The nanobody studied here covers a patch on TonB from Erythrobacteraceae, a protein that supplies energy for transport across the outer membrane. The patch joins short helical stretches and their neighboring loops to the tail of the target chain.

The target sequence: VPSGAMNCTVTLMRSAPLQRAPPPPPPSVPPTQAQPRNAAEWITTSDYRPSWVSREYTGTVTVSLNVGANGRVAGCNVTGGSAPQELKDASCRLIERRARFNAATRNGDDVAGTYTTSIRWQLPD

The starting nanobody: QVQLVESGGGLVQAEGSLRLSCLVSGDVPYVLYMGWYRQAPGKQREFVARIYLDGVTKYADSVRGRFTISKDNSKKTLYLQMGSLQPEDTAVYYCRLLTKESYWGQGTQVTVSS

A model of the two together, with the target as the first chain:
Amino acid sequence: VPSGAMNCTVTLMRSAPLQRAPPPPPPSVPPTQAQPRNAAEWITTSDYRPSWVSREYTGTVTVSLNVGANGRVAGCNVTGGSAPQELKDASCRLIERRARFNAATRNGDDVAGTYTTSIRWQLPD
Amino acid sequence: QVQLVESGGGLVQAEGSLRLSCLVSGDVPYVLYMGWYRQAPGKQREFVARIYLDGVTKYADSVRGRFTISKDNSKKTLYLQMGSLQPEDTAVYYCRLLTKESYWGQGTQVTVSS
Repeated sequence: VPSGAMNCTVTLMRSAPLQRAPPPPPPSVPPTQAQPRNAAEWITTSDYRPSWVSREYTGTVTVSLNVGANGRVAGCNVTGGSAPQELKDASCRLIERRARFNAATRNGDDVAGTYTTSIRWQLPD
Repeated sequence: QVQLVESGGGLVQAEGSLRLSCLVSGDVPYVLYMGWYRQAPGKQREFVARIYLDGVTKYADSVRGRFTISKDNSKKTLYLQMGSLQPEDTAVYYCRLLTKESYWGQGTQVTVSS
């Protein structure tokens, strides 16, 4: 029993015909946010410079990342955190070089987006 | 596997000297600092000295001026030169290598007789 079909007759034969009923609303493709692929690799123990260790520099760095449609970081802004400035600067430099993302999507297409996170610099126990 | 082997402990009279060595072997990850700790019977392990990769040293107040930490990177060895030893310095001395994880030696006994 056809109850939703509005295409009463099909008379012309070329693809993309002019007589189609209005298409149904496209399937909803939910937007997605940028998601990191390699967060554990952004900053490692070997990135601790010796003078930072001897001065016991520790703390957090909160960053806002501009993630391009290609999944690369296009910009890094420190927005907060307790760490000394040298750690804040290093965090953005390392993230800009090393971070890789699955880009945000809109209607199924990769688009630029933002990603906010905190980095914790700590000396192991 | 990282291994730390202490040596150089022993029995010494008060005011004497000893030099402890800690040989580091194996596939050593990135080092943050190296150090010496000690544990006397019935007491908690306590910090003695540490040396950072940039050469900065730190000492517990109780040993400052009497003990000197140093390293020889070519021999992969950490040293603790202990002078003006007192009976209160009697303990098992442990070498520590701090990386992402802590590595500890098995310890070497230092006994200072009066």

Numbering runs sequentially along each chain and follows no antibody scheme. Every step applies its substitutions to the parent, the best design so far. All structures and effects come from computer prediction, and none has been confirmed by experiment.

## Step 1: L53Y/K100Q

Q: The binder's L53, in CDR2, rests against target P50, while K100 in CDR3 only grazes target T45 and P124. What does L53Y/K100Q do?

A: The variant scores far below the parent and has no reliable bound arrangement. Tyrosine may be too bulky beside the proline, though the lost lysine charge could also matter.

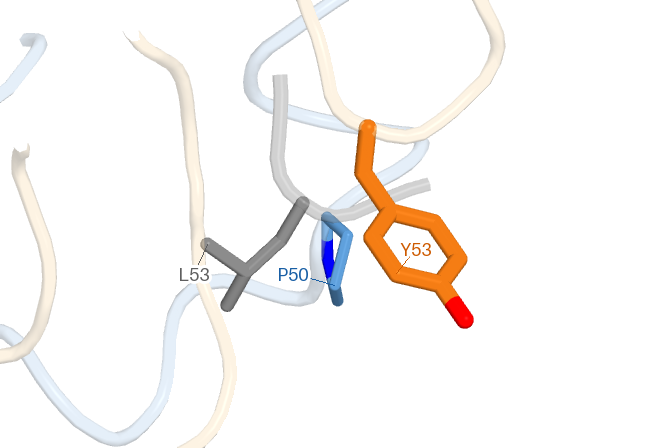
L53Y beside target P50, with the old side chain in gray, the new one in orange and target residues in blue. In every panel, a dashed line is a polar contact in that particular model; the discussion ignores those that don't recur across predictions.

## Step 2: V56L/L98G

Q: Binder V56 in CDR2 lies against target S54, and L98 in CDR3 against target P124. How does V56L/L98G fare?

A: The predicted loss is large. L56 still meets S54, but G98 hardly reaches P124. Binder Y33 gains a hydrogen bond to the P124 backbone, and binder R96 settles against target D125. Even so, glycine may remove too much nonpolar surface or loosen the loop, and V56L could share the blame.

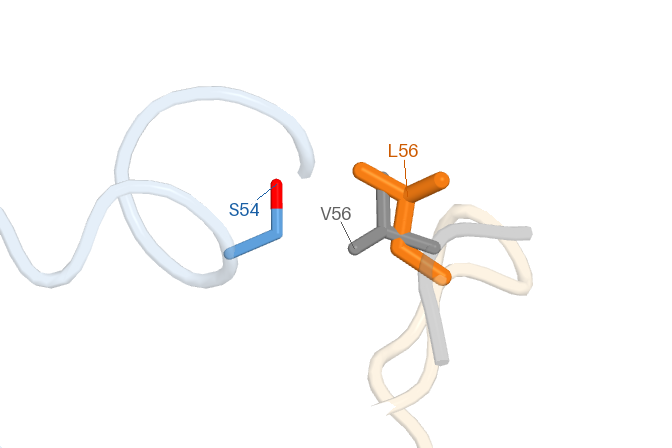
V56L next to target S54.

## Step 3: L32S/R96K

Q: In CDR1, binder L32 nestles among target T45, Y48, V53 and P124. In CDR3, R96 hydrogen-bonds to the backbone of target D125. What follows from L32S/R96K?

A: Predicted binding is much weaker, and the nanobody cannot be placed with confidence. Serine probably leaves a largely nonpolar hollow unfilled, while lysine keeps arginine's charge without its hydrogen-bonding geometry.

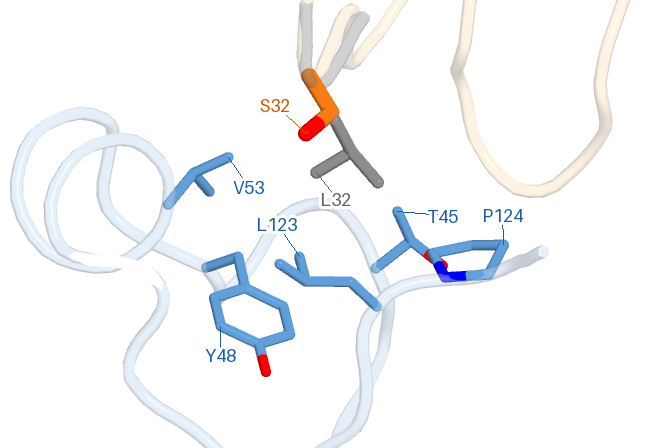
L32S, laid onto the parent's pose, among target T45, Y48, V53, L123 and P124.

## Step 4: T99N/S102R

Q: Two binder CDR3 residues sit at the fringe, T99 brushing target P124 and S102 brushing target D125. What is the effect of T99N/S102R?

A: It is predicted to be strongly negative, with no dependable pose. Arginine near an aspartate sounds attractive, and the faint original contacts do not explain the result. A change in loop shape is one possibility.

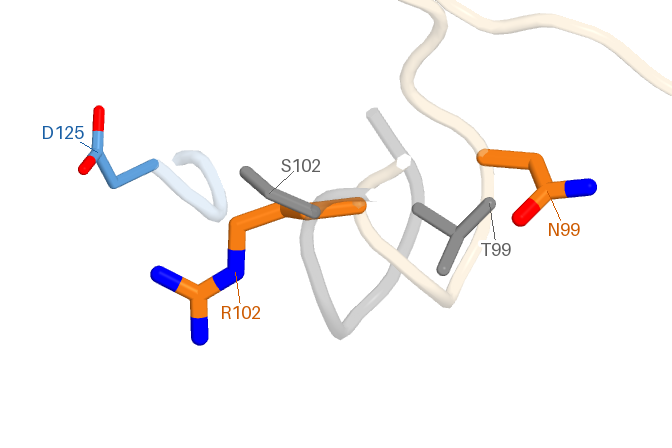
S102R and T99N, with target D125.

## Step 5: L32S/Y52V

Q: Binder L32 occupies the hollow between target Y48, V53 and their neighbors, and Y52 in CDR2 covers target V53 and S54. Where does L32S/Y52V land?

A: Far below the parent, without a trustworthy model of the complex. Both substitutions shrink side chains around target V53, plausibly uncovering it. L32S has now been in two losing pairs, though never tested alone.

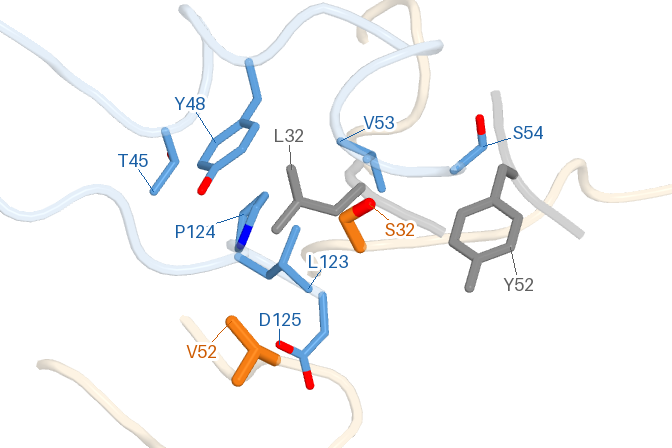
L32S and Y52V, with target residues including Y48, V53, S54 and P124.

## Step 6: D54L/L98F

Q: Binder D54 in CDR2 touches target P50 and hydrogen-bonds to target S54, while binder L98 meets target P124. What happens with D54L/L98F?

A: Predicted affinity is much lower, and the binding mode becomes uncertain. Leucine cannot make aspartate's side-chain hydrogen bond, and phenylalanine may crowd P124.

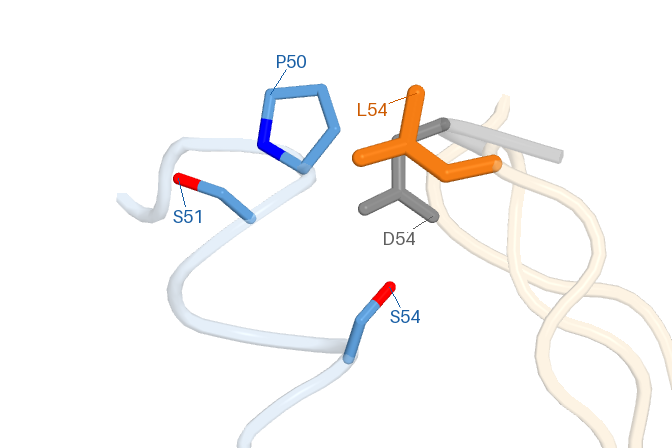
D54L near target P50, S51 and S54.

## Step 7: D54P/R96Y

Q: Binder D54 and R96 form hydrogen bonds with target S54 and the target D125 backbone, respectively. How does D54P/R96Y compare?

A: The predicted loss is steep, and no convincing pose emerges. Proline lacks a polar side chain and constrains the CDR2 backbone, while tyrosine gives up arginine's charge and flexible reach. Either could be responsible.

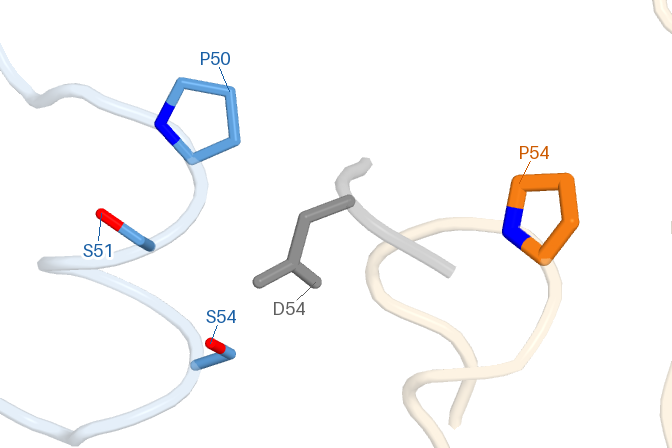
D54P, laid onto the parent's pose, near target P50, S51 and S54.

## Step 8: L32I/R96Q

Q: L32I/R96Q swaps the binder leucine among target T45, Y48, V53 and P124 for its isomer, and the arginine at the target D125 backbone for a neutral polar residue. What results?

A: Predicted binding is far weaker, with the nanobody's placement unresolved. Isoleucine branches closer to the backbone and may fit the hollow poorly. Glutamine, shorter than arginine, may fall short of D125.

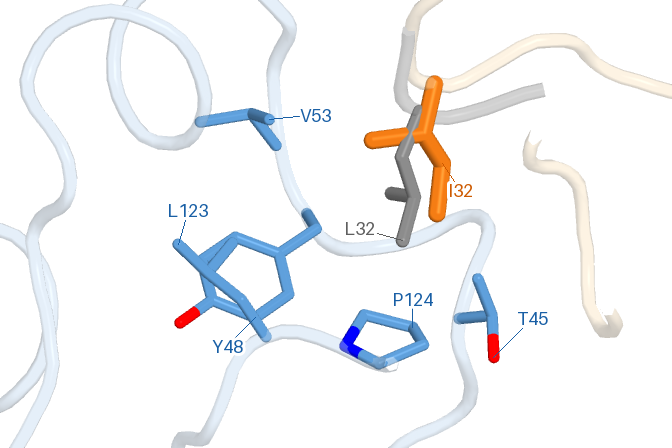
L32I among target T45, Y48, V53, L123 and P124.

## Step 9: L98A/S102V

Q: Binder L98 leans on target P124, and binder S102 makes only glancing contact with target D125. What does L98A/S102V bring?

A: A predicted gain, so this variant becomes the parent. A98 keeps contact with P124, and V102 now presses against it too. Binder L32 additionally reaches target L123, and binder Y33 hydrogen-bonds to the P124 backbone.

A smaller residue at 98 may let the target's tail settle closer, since the Y33 bond also appeared with glycine. Unlike that losing variant, this one keeps a methyl group at 98 and adds a nonpolar neighbor for the proline. The two substitutions share the credit.

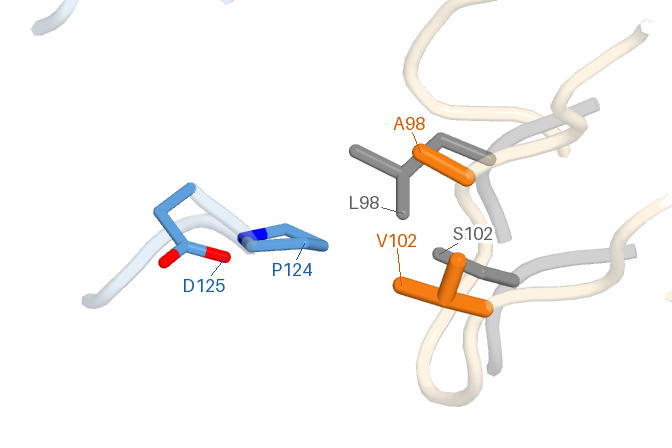
L98A and S102V beside target P124 and D125.

## Step 10: Y30D/Y52F

Q: Binder Y30 in CDR1 lies over target T45 and S46 and hydrogen-bonds to the target Y48 backbone. Binder Y52 covers target V53 and S54 and, in this parent, hydrogen-bonds to target E56. How does Y30D/Y52F perform?

A: It scores far below the parent. D30 still touches T45 and S46, but bonds to the backbone of S46 instead of Y48. F52 keeps the ring contacts without the E56 bond. Binder Y33 now lies against target P124, and binder Y37 bonds to the target D125 backbone. These additions apparently cannot offset losing the ring at 30, the hydroxyl at 52, or both.

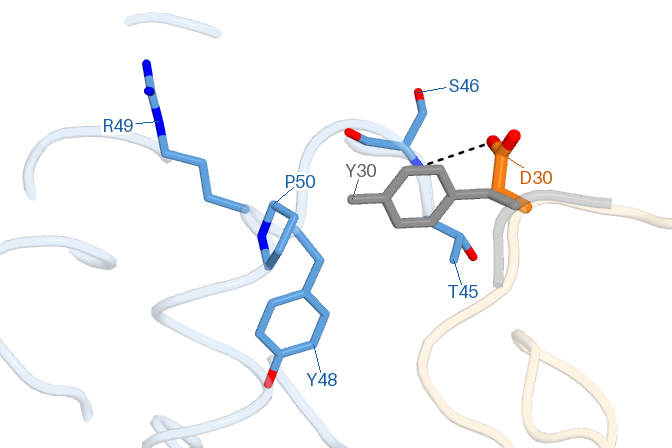
Y30D with target T45, S46, Y48, R49 and P50.

## Step 11: Y33G/R50I

Q: Binder Y33 in CDR1 hydrogen-bonds to the target P124 backbone. Binder R50 in CDR2, which began with a salt bridge to target E56, now only skims E56 and D125. What comes of Y33G/R50I?

A: A large predicted loss, leaving no credible docked structure. Glycine strips away a whole ring beside P124, and isoleucine removes a positive charge near acidic residues. Both are plausible costs.

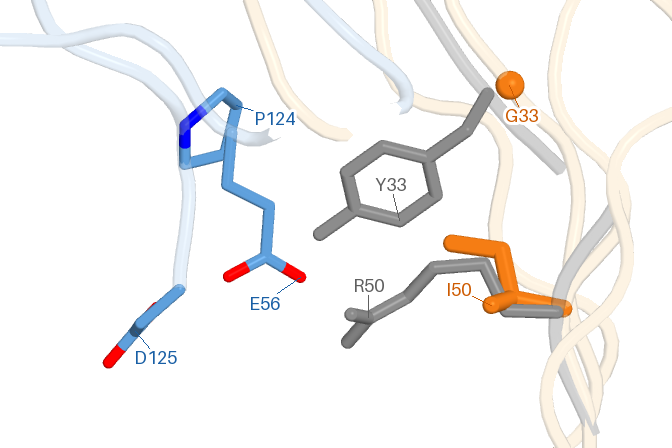
Y33G and R50I, laid onto the parent's pose, with target E56, P124 and D125.

## Step 12: Y30L/Y33T

Q: Binder Y30 spans target T45, S46 and the Y48 backbone, while binder Y33 bonds to the target P124 backbone. What does Y30L/Y33T do?

A: Predicted affinity drops sharply, and the pose is no longer reliable. Leucine has no side-chain hydrogen-bonding group, and threonine is probably too short to stand in for tyrosine.

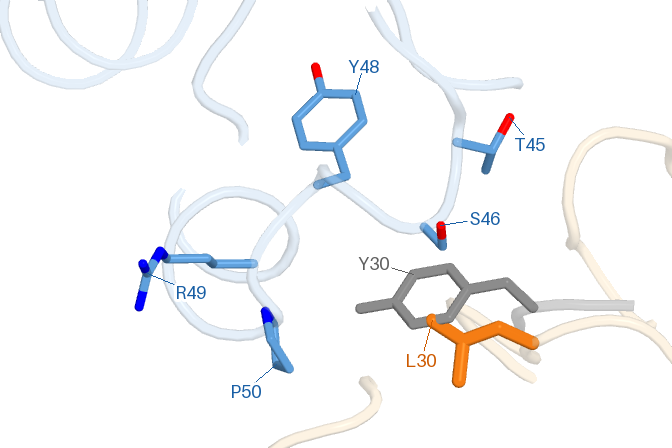
Y30L, laid onto the parent's pose, near target T45, S46 and Y48.

## Step 13: Y33F/Y52F

Q: Binder Y33 hydrogen-bonds to the target P124 backbone, and binder Y52 to target E56 while covering V53 and S54. What happens when Y33F/Y52F removes both hydroxyls?

A: The predicted effect is positive, and the variant takes over as parent. Both hydrogen bonds disappear, but F33 rests against P124 and F52 stays on V53 and S54. The rings seem to matter more than the hydroxyls, which must shed water to enter an interface.

Y52F was also part of the loss in step 10. That makes Y30D the likelier culprit there, although neither step isolates a substitution.

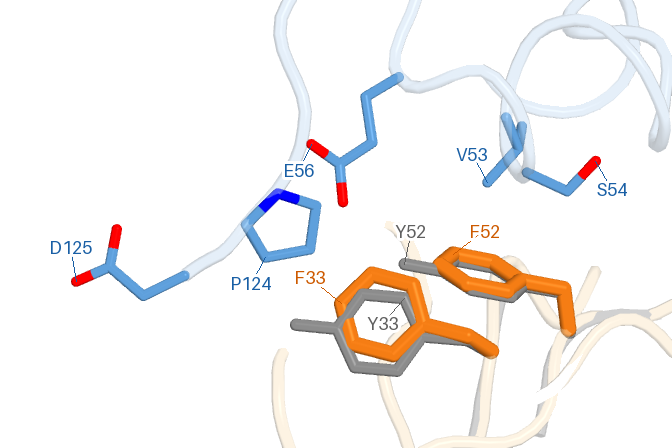
Y52F and Y33F with target V53, S54, E56, P124 and D125.

## Step 14: Y30D/L53Y

Q: Binder Y30 contacts target T45, S46 and the Y48 backbone, and binder L53 sits against target P50. How does Y30D/L53Y turn out?

A: Predicted binding is much weaker, with no well-defined complex. Each substitution has appeared in an earlier losing pair, consistent with this helical region preferring the original tyrosine and leucine.

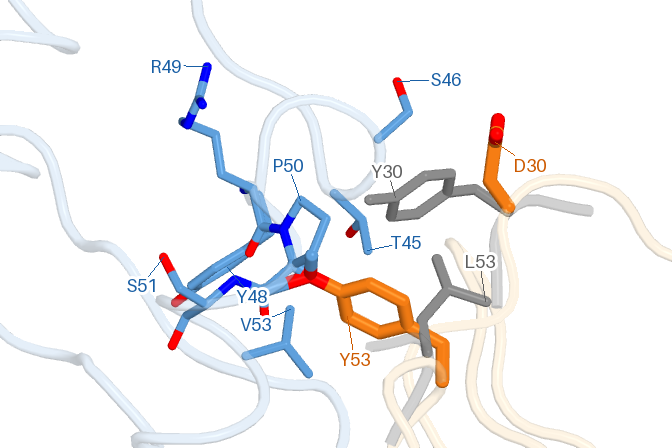
Y30D and L53Y with target residues including T45, S46, Y48 and P50.

## Step 15: L32I/A98S

Q: Binder L32 is surrounded by target T45, Y48, V53, L123 and P124, while binder A98 now just brushes P124. What is the outcome of L32I/A98S?

A: The variant scores far below the parent, and its docking is uncertain. L32I loses again with a different partner, suggesting that the hollow is sensitive to shape. A polar serine beside the proline could also hurt.

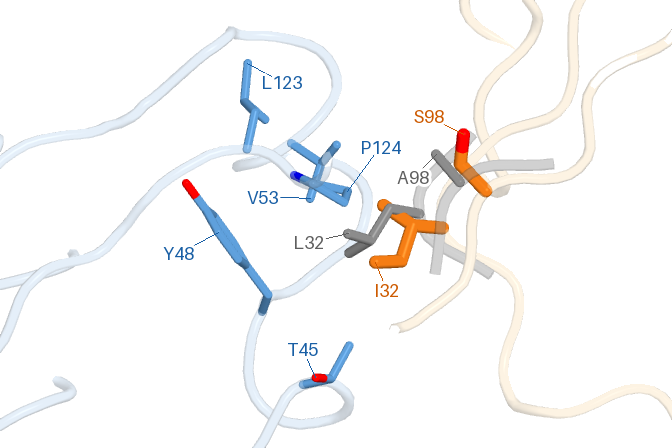
L32I and A98S with target T45, Y48, V53, L123 and P124.

## Step 16: R96S/T99I

Q: Binder R96 hydrogen-bonds to the target D125 backbone, and binder T99 lightly touches target P124. What does R96S/T99I change?

A: The predicted effect is strongly negative. S96 makes no consistent contact with the target, and I99 remains at the fringe of P124. The pose shifts, and binder L32 loses target L123. Arginine may help hold the tail in place, which would fit the losses in every pair that replaces it.

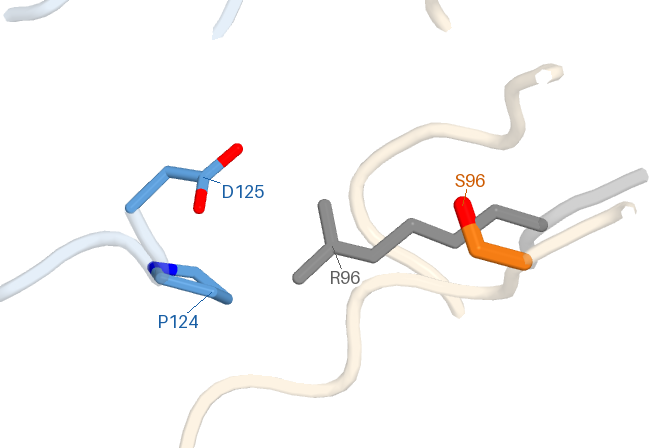
R96S near target P124 and D125.

## Step 17: R50L/F52L

Q: Binder R50 has only slight contact with target D125, while binder F52 covers target V53 and S54. Where does R50L/F52L leave the design?

A: Predicted affinity is far lower, and no pose can be trusted. Like valine earlier, leucine at 52 may be a poor replacement for a flat ring. Removing R50's charge near the acidic tail could contribute too.

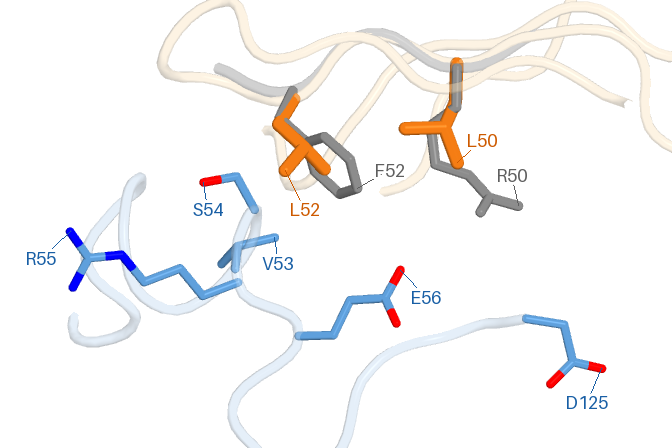
F52L and R50L, laid onto the parent's pose, with target residues including V53, S54, E56 and D125.

## What this surface wants

The best design is the parent from step 13, carrying Y33F/Y52F/L98A/S102V. It scores far above the starting nanobody, and its interface is predicted with confidence.

Its sequence: QVQLVESGGGLVQAEGSLRLSCLVSGDVPYVLFMGWYRQAPGKQREFVARIFLDGVTKYADSVRGRFTISKDNSKKTLYLQMGSLQPEDTAVYYCRLATKEVYWGQGTQVTVSS

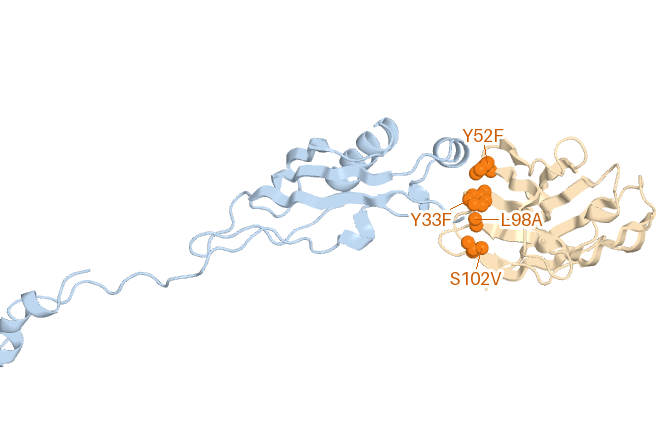
The final complex, with the target in pale blue, the binder in pale orange and side chains that differ from the start as orange spheres.

Because substitutions came in pairs, preferences at single positions are inferences. The predictions favor leucine at binder position 32, bridging the target's helical region and its tail at L123 and P124. Around target P124, they favor phenylalanine at 33, a small alanine at 98 and valine at 102. Along the helical region, they favor tyrosine at 30 over target T45 and S46, an aromatic ring at 52 over target V53 and S54, leucine at 53 against target P50, and valine at 56 against target S54.

The favored design also keeps specific polar links: binder Y30 to the target Y48 backbone, binder D54 to target S54, binder R96 to the target D125 backbone, and a salt bridge from binder K58, never varied, to target E56.

The predictions argue against reshaping L32, giving up the rings at 30, 33 or 52, replacing R50, D54 or R96, or placing bulky aromatics at 53 or 98. The hydroxyls at 33 and 52 appear dispensable, provided their rings stay.